# Shaping a minibinder against 6-carboxy-5,6,7,8-tetrahydropterin synthase

The target was 6-carboxy-5,6,7,8-tetrahydropterin synthase from Bacteroidota, an enzyme of queuosine biosynthesis.

Target sequence: MMQITKIFRFEMAHAIHGYDGPCKHIHGHSYILHVTVSGYHTQQNYLPAPGFIMDFKALKKIVQQHIIQQFDHALLLSGEFIANNPASNSHNNLMLFPAEPTAENLLIFIRNTLQEHLPKEVHLKSLLLYETNDAYAAWYND

Its site centered on a strand carrying Leu94, Met95 and Leu96, flanked by loops bearing Asn92, Asn93, Phe97 and Pro98. Surrounding helices supplied Gln69, Gln70, Ile82, Pro86, Asn89, Phe109 and Glu116, among others.

The binder was an 80-residue, three-helix protein.

Starting sequence: QNEALEKILEIIREISRLYQKNPGYSDKLYRIFFRKFNEFQRKYAEASGDSSADSEDFLEEKAAYLEELLEELKEFIRKQ

Predicted complex (target, then binder):
């Protein structure tokens, strides 16, 4: 199955409530998101005109509009974190996320959002989200 | 005691409860929250250019905006 991947970057701060470790404090990452899509067609021959599974500019536009603009330069916190850390409300870029904003929960949000907005002929195959160069969370559409 | 801050925290708890009660719609609720609240936060940043940004008046404005936003989120759920 032929696939294409586009890579996105955004800066985001977060904290995780109910976890006894460094993540319990507000901190930031330079995230790297890999979005991989495929077509539903069998590709034994050349693709028909225009020859793309999807235009990279079109994929960029959808992901920028529906994912990156929401997270870039934001502080994502759960209601539980804010309730237990009321000083966090002083941040002008605060966004109330509906779960603990772990890499896994961000991927769940990203998957659900992209499955809603990608064209019907485009299949979302995988998402990888790096918080650091050495570690990532992944979702695969089996 | 900052009454405006207390109100803000109360509204945040209400929005968080709305997310928890409606797990099938929490992504859409968050997208509405982001769009509306980001508009407020941009206005707030502009208004604070020359004077103090964290006055009681701004906290009261934030509380009022969040209260209105909570009602919009509730209305979205009622229509589902």
């Amino acid at each position: 199955m032929m696939q294409i991947t586009k890579i996105f970057r955004f800066e985001m701060a977060h904290a995780i409530h109910g976890y006894d470790g460094p993540c319990k404090h507000i901190h930031g990452h330079s995230y790297i998101l890999h979005v991989t899509v495929s077509g539903y067609h069998t590709q034994q021959n050349y693709l028909p005109a225009p020859g793309f599974i999807m235009d990279f500019k079109a994929l960029k536009k959808i992901v920028q509009q529906h994912i990156i603009q929401q997270f870039d330069h934001a502080l994502l916190l759960s209601g539980e974190f804010i309730a237990n850390n009321p000083a966090s409300n002083s941040h002008n870029n605060l966004m109330l996320f509906p779960a603990e904003p772990t890499a896994e929960n961000l991927l769940i949000f990203i998957r659900n959002t992209l499955q809603e907005h990608l064209p019907k002929e485009v299949h979302l195959k995988s998402l990888l989200l790096y918080e650091t160069n050495d570690a990532y969370a992944a979702w695969y559409n089996d | 005691q900052n009454e405006a801050l207390e109100k803000i925290l109360e509204i945040i708890r209400e929005i968080s409860r709305l997310y928890q009660k409606n797990p099938g719609y929490s992504d859409k609720l968050y997208r509405i929250f982001f769009r509306k609240f980001n508009e407020f936060q941009r206005k707030y940043a502009e208004a604070s250019g020359d004077s103090s940004a964290d006055s009681e008046d701004f906290l009261e404005e934030k509380a009022a905006y969040l209260e209105e936003l909570l009602e919009e989120l509730k209305e979205f759920i009622r229509k589902q």

No binding measurements enter this account; every structure and outcome was predicted. Each variant was built on, and compared with, the best design so far, called the incumbent. Residues mentioned with numbers up to 62 belong to the binder, and higher numbers to the target.

## 1. Position 52

Following the replacement of serine 52 by glutamate, the target was predicted to be bound about as well as by the incumbent, which stayed. Neither side chain touched the target consistently from this binder loop, so the added charge apparently had little to act on.

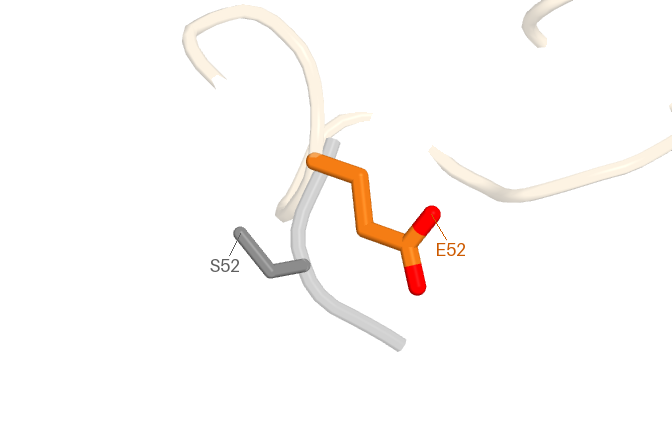
Serine 52 to glutamate, with the old side chain gray and the new one orange; target residues, blue elsewhere, are too distant to be drawn. Here and below, any dashes link polar atoms that lie close in one sampled model; some don't hold up in repeat predictions, and the text doesn't count them.

## 2. Position 38

With serine in place of asparagine 38, the target was engaged better in the model, and this variant became the incumbent. On the second helix, Asn38 had rested against the target's Met95, which serine only grazed. Withdrawing a polar amide from beside a greasy side chain may have been worth more than the contact.

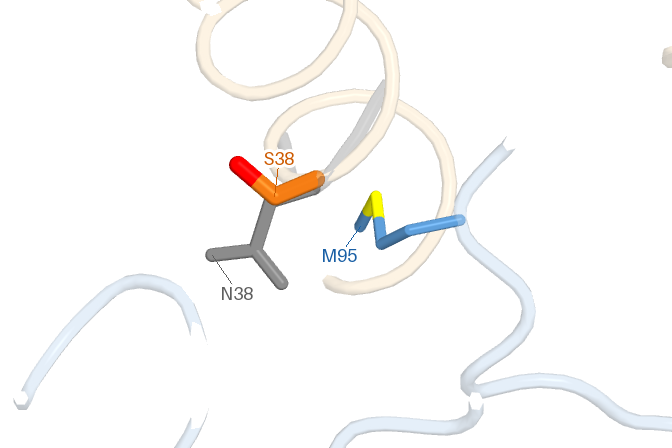
Asparagine 38 to serine, beside the target's Met95.

## 3. Position 34

Versus the incumbent, changing phenylalanine 34 to leucine was predicted to bind far worse. The second-helix ring had lain against the target's Gln70 and Met95. No reliable pose emerged with leucine, so its contacts could not be read, but hydrophobicity alone seemed insufficient here.

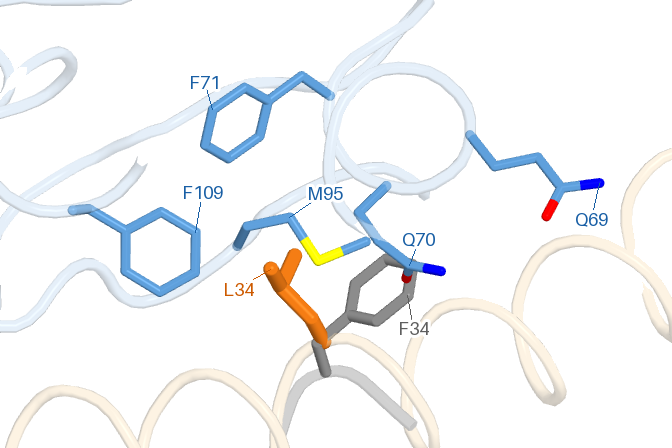
Phenylalanine 34 to leucine, with the target's Gln69, Gln70 and Met95.

## 4. Position 9

For the binder carrying leucine 9 to glutamine, computed association was disfavored relative to the incumbent. Both residues reached the target's Pro86 from the first helix, while contact with Asn89 shifted from the binder's Leu5 to Ile8. Proline's nonpolar ring probably suited leucine better than an amide.

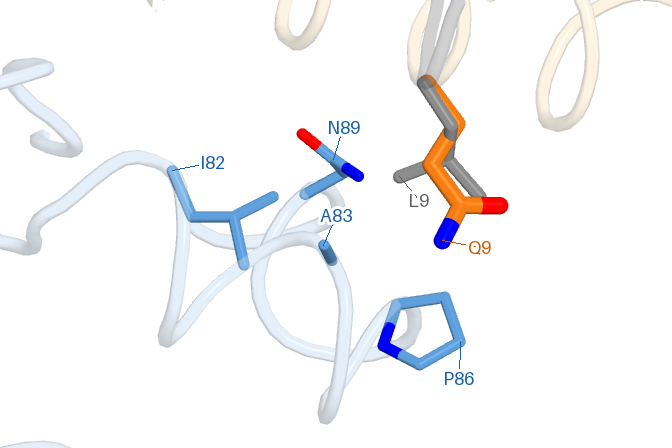
Leucine 9 to glutamine, near the target's Ile82, Pro86 and Asn89.

## 5. Positions 12 and 34

The variant combining isoleucine 12 to leucine with phenylalanine 34 to glutamine engaged the target less strongly than the incumbent in the prediction. Leu12, on the first helix, kept the target's Ile82 but lost Leu96, while Gln34 still met Gln70 and Met95. The binder's Gln41 also lost its hydrogen bond to the Leu94 backbone. Neither replacement could be blamed alone.

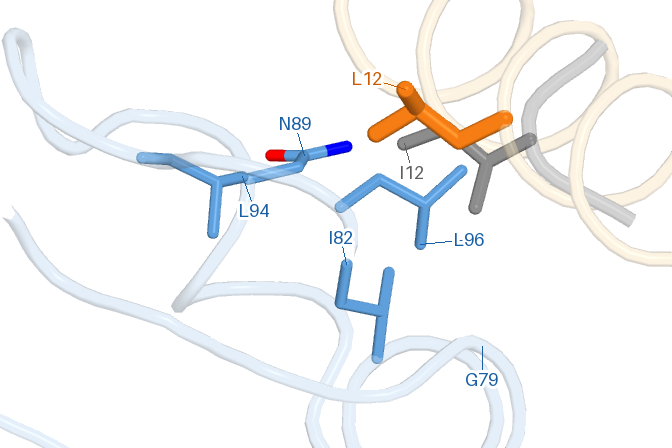
Isoleucine 12 to leucine, with the target's Ile82 and Leu96.

## 6. Position 33

Following the change of phenylalanine 33 to leucine, the target was expected to be bound worse than by the incumbent. From the second helix, phenylalanine had covered the target's Met95 and Leu96, whereas leucine reached only Met95. The bond from Gln41 to the Leu94 backbone also disappeared, so the cost need not have come from lost packing.

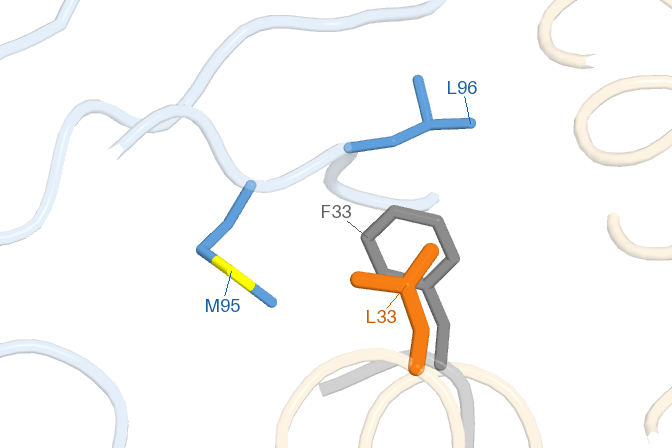
Phenylalanine 33 to leucine, against the target's Met95 and Leu96.

## 7. Position 30

With valine replacing tyrosine 30, modelled engagement was far worse than the incumbent's. This second-helix tyrosine had spanned the target's Met95, Leu96, Phe97, Pro98 and Phe109. Valine retained only Pro98 and Phe109, presumably too short to cover so broad a hydrophobic patch. A new salt bridge from the binder's Lys28 to Glu116 did not make up the difference.

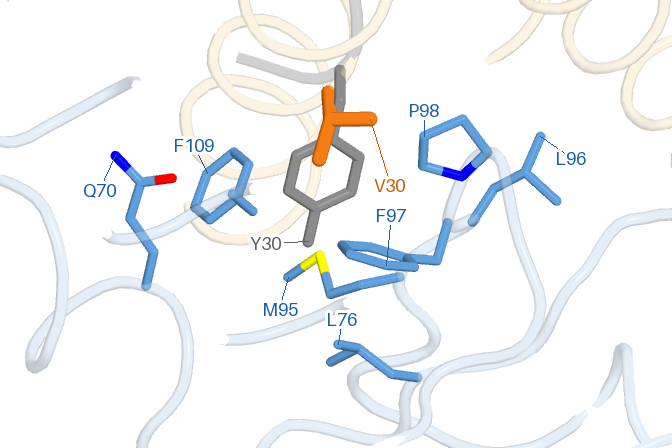
Tyrosine 30 to valine, among the target's Met95, Leu96, Phe97, Pro98 and Phe109.

## 8. Position 12

Versus the incumbent, isoleucine 12 to valine bound worse in the prediction. Both side chains touched the target's Ile82 and Leu96, so the contacts did not explain the decline. Being a carbon smaller, valine may have filled the space less snugly.

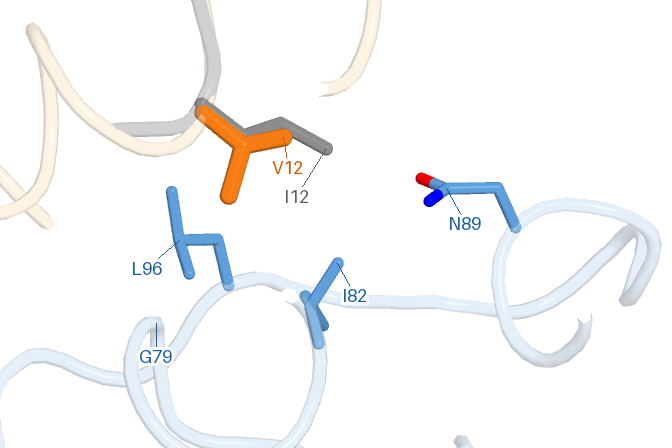
Isoleucine 12 to valine, beside the target's Ile82 and Leu96.

## 9. Position 41

For the binder carrying glutamine 41 to arginine, predicted association was less favorable than for the incumbent. Gln41, on the second helix, had hydrogen-bonded to the target's backbone at Asn92 and Leu94. Arginine kept the Asn92 bond and added packing on Met95, but gave up Leu94. An amide both donates and accepts hydrogen bonds, which may suit this backbone better than arginine's donor-only group.

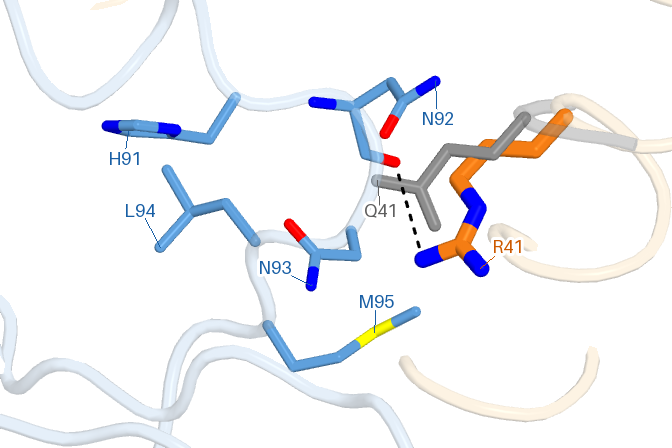
Glutamine 41 to arginine, along the target's Asn92, Asn93, Leu94 and Met95.

## 10. Positions 16 and 27

The variant pairing serine 16 to aspartate with aspartate 27 to histidine was computed to engage the target more strongly, and became the incumbent.

On the first helix, Asp16 settled against the target's Gly79, which serine had only brushed. On the second, Asp27 had leaned on Phe109; His27 also reached Asn112 and Glu116, hydrogen-bonding to the latter. Removing a negative charge near that glutamate plausibly helped, though neither replacement was tested alone. Elsewhere, the binder's Lys28 formed a salt bridge with Glu116, and Gln20 and Tyr30 bonded to the backbone of Pro98 and Gln70, respectively.

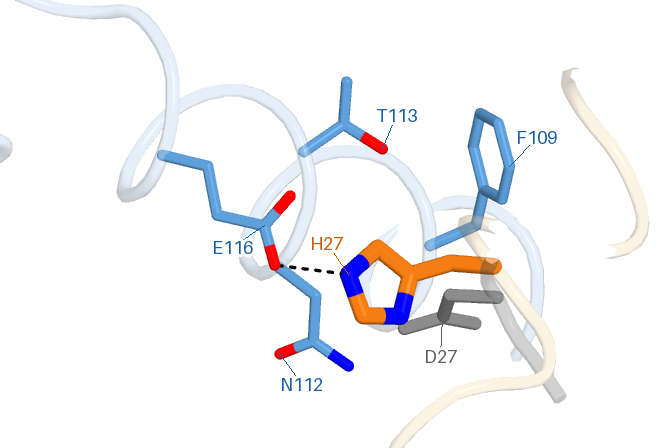
Aspartate 27 to histidine, with the target's Phe109, Asn112, Thr113 and Glu116.

## 11. Position 59

Following the replacement of leucine 59 by tyrosine, the target was predicted to be bound about as well as by the incumbent, which was kept. Leucine had made no lasting contact from the third helix, while tyrosine reached the target's Asn89 and Ser90. Touching this polar edge apparently added little.

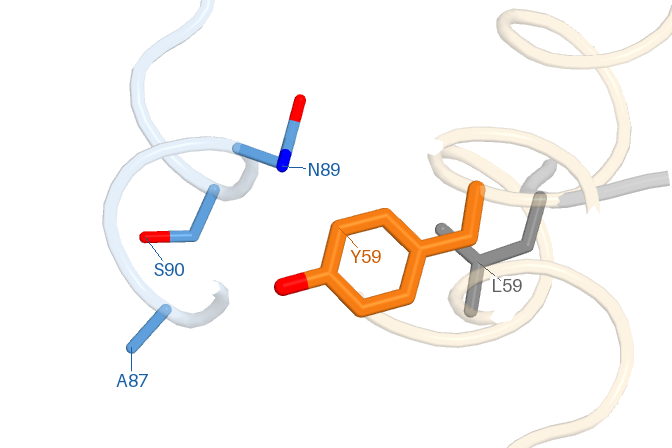
Leucine 59 to tyrosine, near the target's Asn89 and Ser90.

## 12. Position 52

With serine 52 to glutamate tried on the current incumbent, modelled engagement was again about level, and the replacement was not kept. The loop position remained out of steady contact with the target.

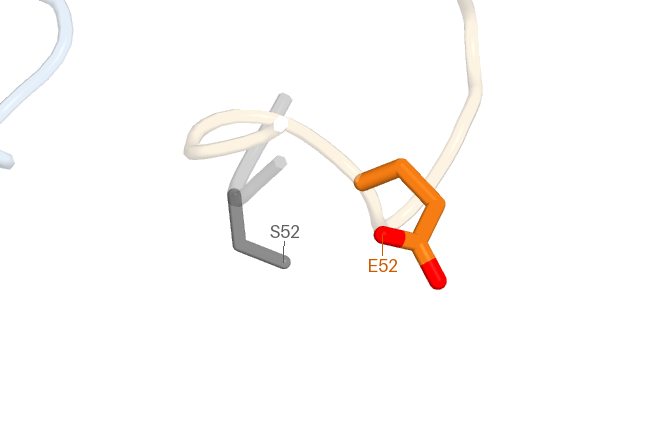
Serine 52 to glutamate, with the old binder laid onto the new pose and no target residue near enough to draw.

## 13. Position 31

Versus the incumbent, arginine 31 to alanine was predicted to bind better, and it was carried forward. On the second helix, arginine had hydrogen-bonded to the target's His66 and lain against Gln70, Phe109 and Thr113. Alanine merely skimmed Gln70, but the binder's His27 now packed against Thr113, and Tyr30 against Gln70. Removing a long, flexible side chain may have let those neighbors settle closer.

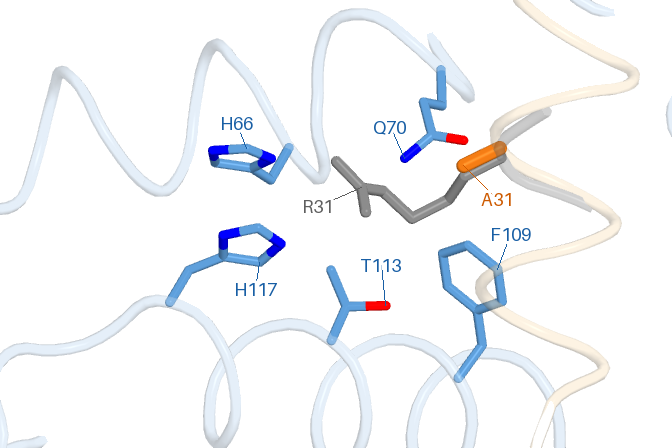
Arginine 31 to alanine, with the target's His66, Gln70, Phe109 and Thr113.

## 14. Position 19

For the binder carrying tyrosine 19 to phenylalanine, computed association was strongly disfavored relative to the incumbent. From the first helix, Tyr19 had hydrogen-bonded to the target's Leu96 backbone while packing against Leu96, Phe97 and Pro98. Phenylalanine, lacking the hydroxyl, lost that bond and the Phe97 contact. Although Tyr30 picked up a bond to the same backbone, His27 lost its packing on Glu116, and Lys28 its salt bridge. The hydroxyl seemed to help position the wider interface.

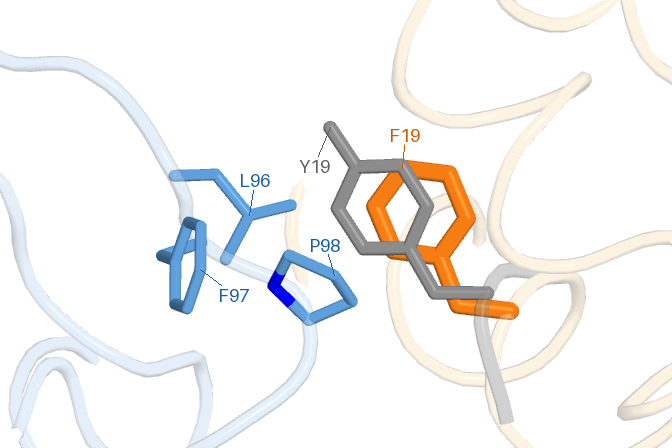
Tyrosine 19 to phenylalanine, against the target's Leu96, Phe97 and Pro98.

## 15. Positions 19 and 37

The variant joining tyrosine 19 to phenylalanine with phenylalanine 37 to glutamine engaged the target less strongly than the incumbent in the model. Phe19 kept the tyrosine's packing partners but lacked its hydrogen bond. On the second helix, Phe37 had scarcely reached the target, whereas Gln37 bonded to the backbone of Asn92 and Leu94 and touched Met95. The setback was smaller than with Phe19 alone, suggesting partial compensation by glutamine.

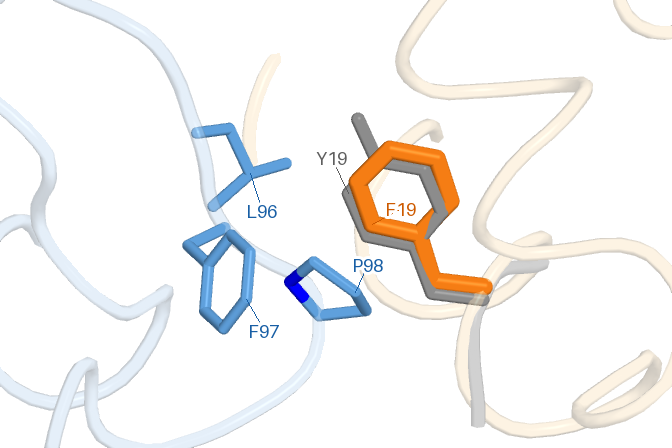
Tyrosine 19 to phenylalanine in the paired variant, with the target's Leu96, Phe97 and Pro98.

## 16. Position 34

Following the change of phenylalanine 34 to isoleucine, the target was expected to be bound far worse than by the incumbent. Isoleucine retained the target's Gln70 but lost Gln69 and Met95, and the binder's Tyr30 let go of Gln70. Together with the leucine and glutamine variants, this pointed to a need for a broad, flat ring.

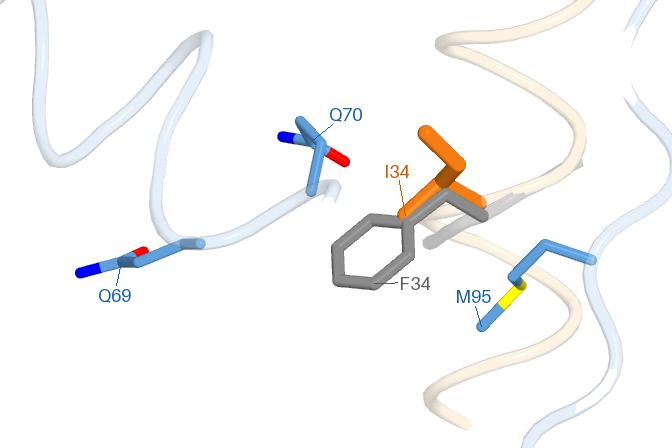
Phenylalanine 34 to isoleucine, with the target's Gln69, Gln70 and Met95.

## 17. Position 19

With arginine in place of tyrosine 19, predicted engagement was far worse than the incumbent's. The pose was too uncertain to assign contacts. Arginine can donate hydrogen bonds, but a flexible, charged chain probably could not reproduce a hydroxyl held on a ring against the target's nonpolar Leu96, Phe97 and Pro98.

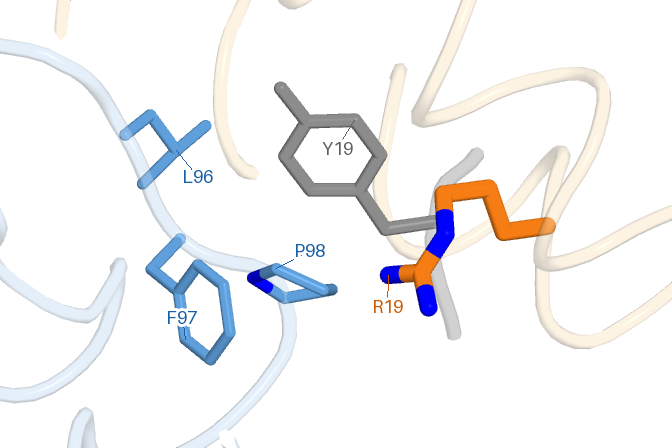
Tyrosine 19 to arginine, near the target's Leu96, Phe97 and Pro98.

## 18. Position 33

Versus the incumbent, phenylalanine 33 to alanine was computed to bind about equally well, and was not adopted. Alanine lost the target's Leu96 and hardly met Met95, while the binder's Tyr30 and Phe37 found new contacts with Phe71 and Asn92, respectively. The ring thus seemed dispensable here. Leucine's earlier setback may have reflected its shape or the different incumbent; the contacts did not settle it.

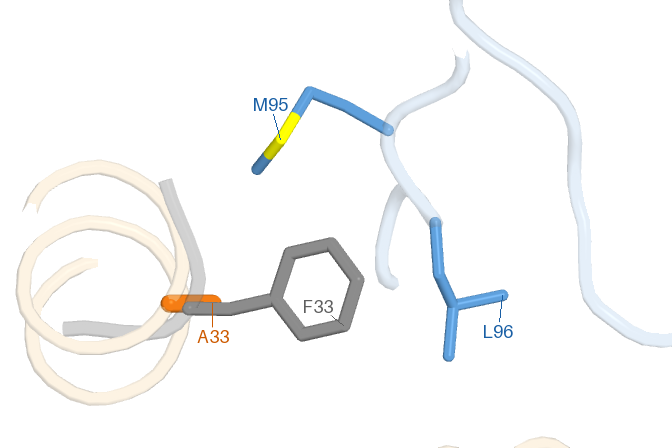
Phenylalanine 33 to alanine, beside the target's Met95 and Leu96.

## What this target wants

The best design came from variant 13 and combined serine 16 to aspartate, aspartate 27 to histidine, arginine 31 to alanine and asparagine 38 to serine. It was predicted to bind far better than the start, with a confidently modelled interface.

Final sequence: QNEALEKILEIIREIDRLYQKNPGYSHKLYAIFFRKFSEFQRKYAEASGDSSADSEDFLEEKAAYLEELLEELKEFIRKQ

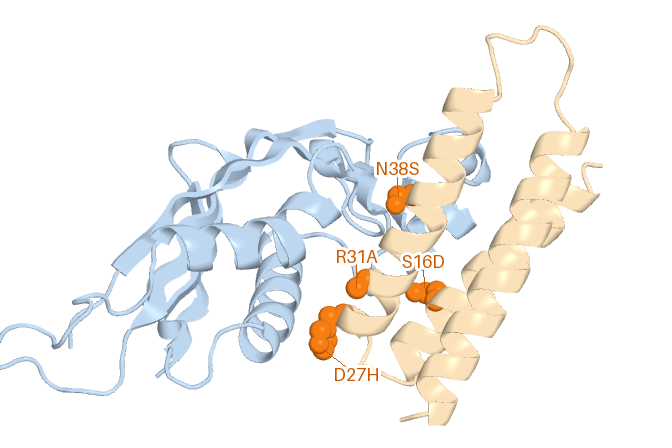
The final complex, with the target pale blue, the binder pale orange and side chains that differ from the start as orange spheres.

The predictions favored an aromatic core on the binder: Tyr19 with its hydroxyl bonded to the target's Leu96 backbone, Tyr30 across Met95 through Pro98 and Phe109, and Phe34 against Gln69, Gln70 and Met95. Around it, they favored leucine at 9 against Pro86, isoleucine at 12 against Ile82 and Leu96, and glutamine at 41 to bond with the backbone of Asn92 and Leu94.

Small side chains were preferred at 31 and 38, and His27 near the target's Glu116 was favored together with Asp16. Positions 52 and 59 tolerated the replacements tried, while 33 accepted alanine but not leucine. The changes to avoid, by these predictions, were removing the rings at 19, 30 or 34, dropping the hydroxyl at 19, shortening residue 12, or placing glutamine at 9 or arginine at 41.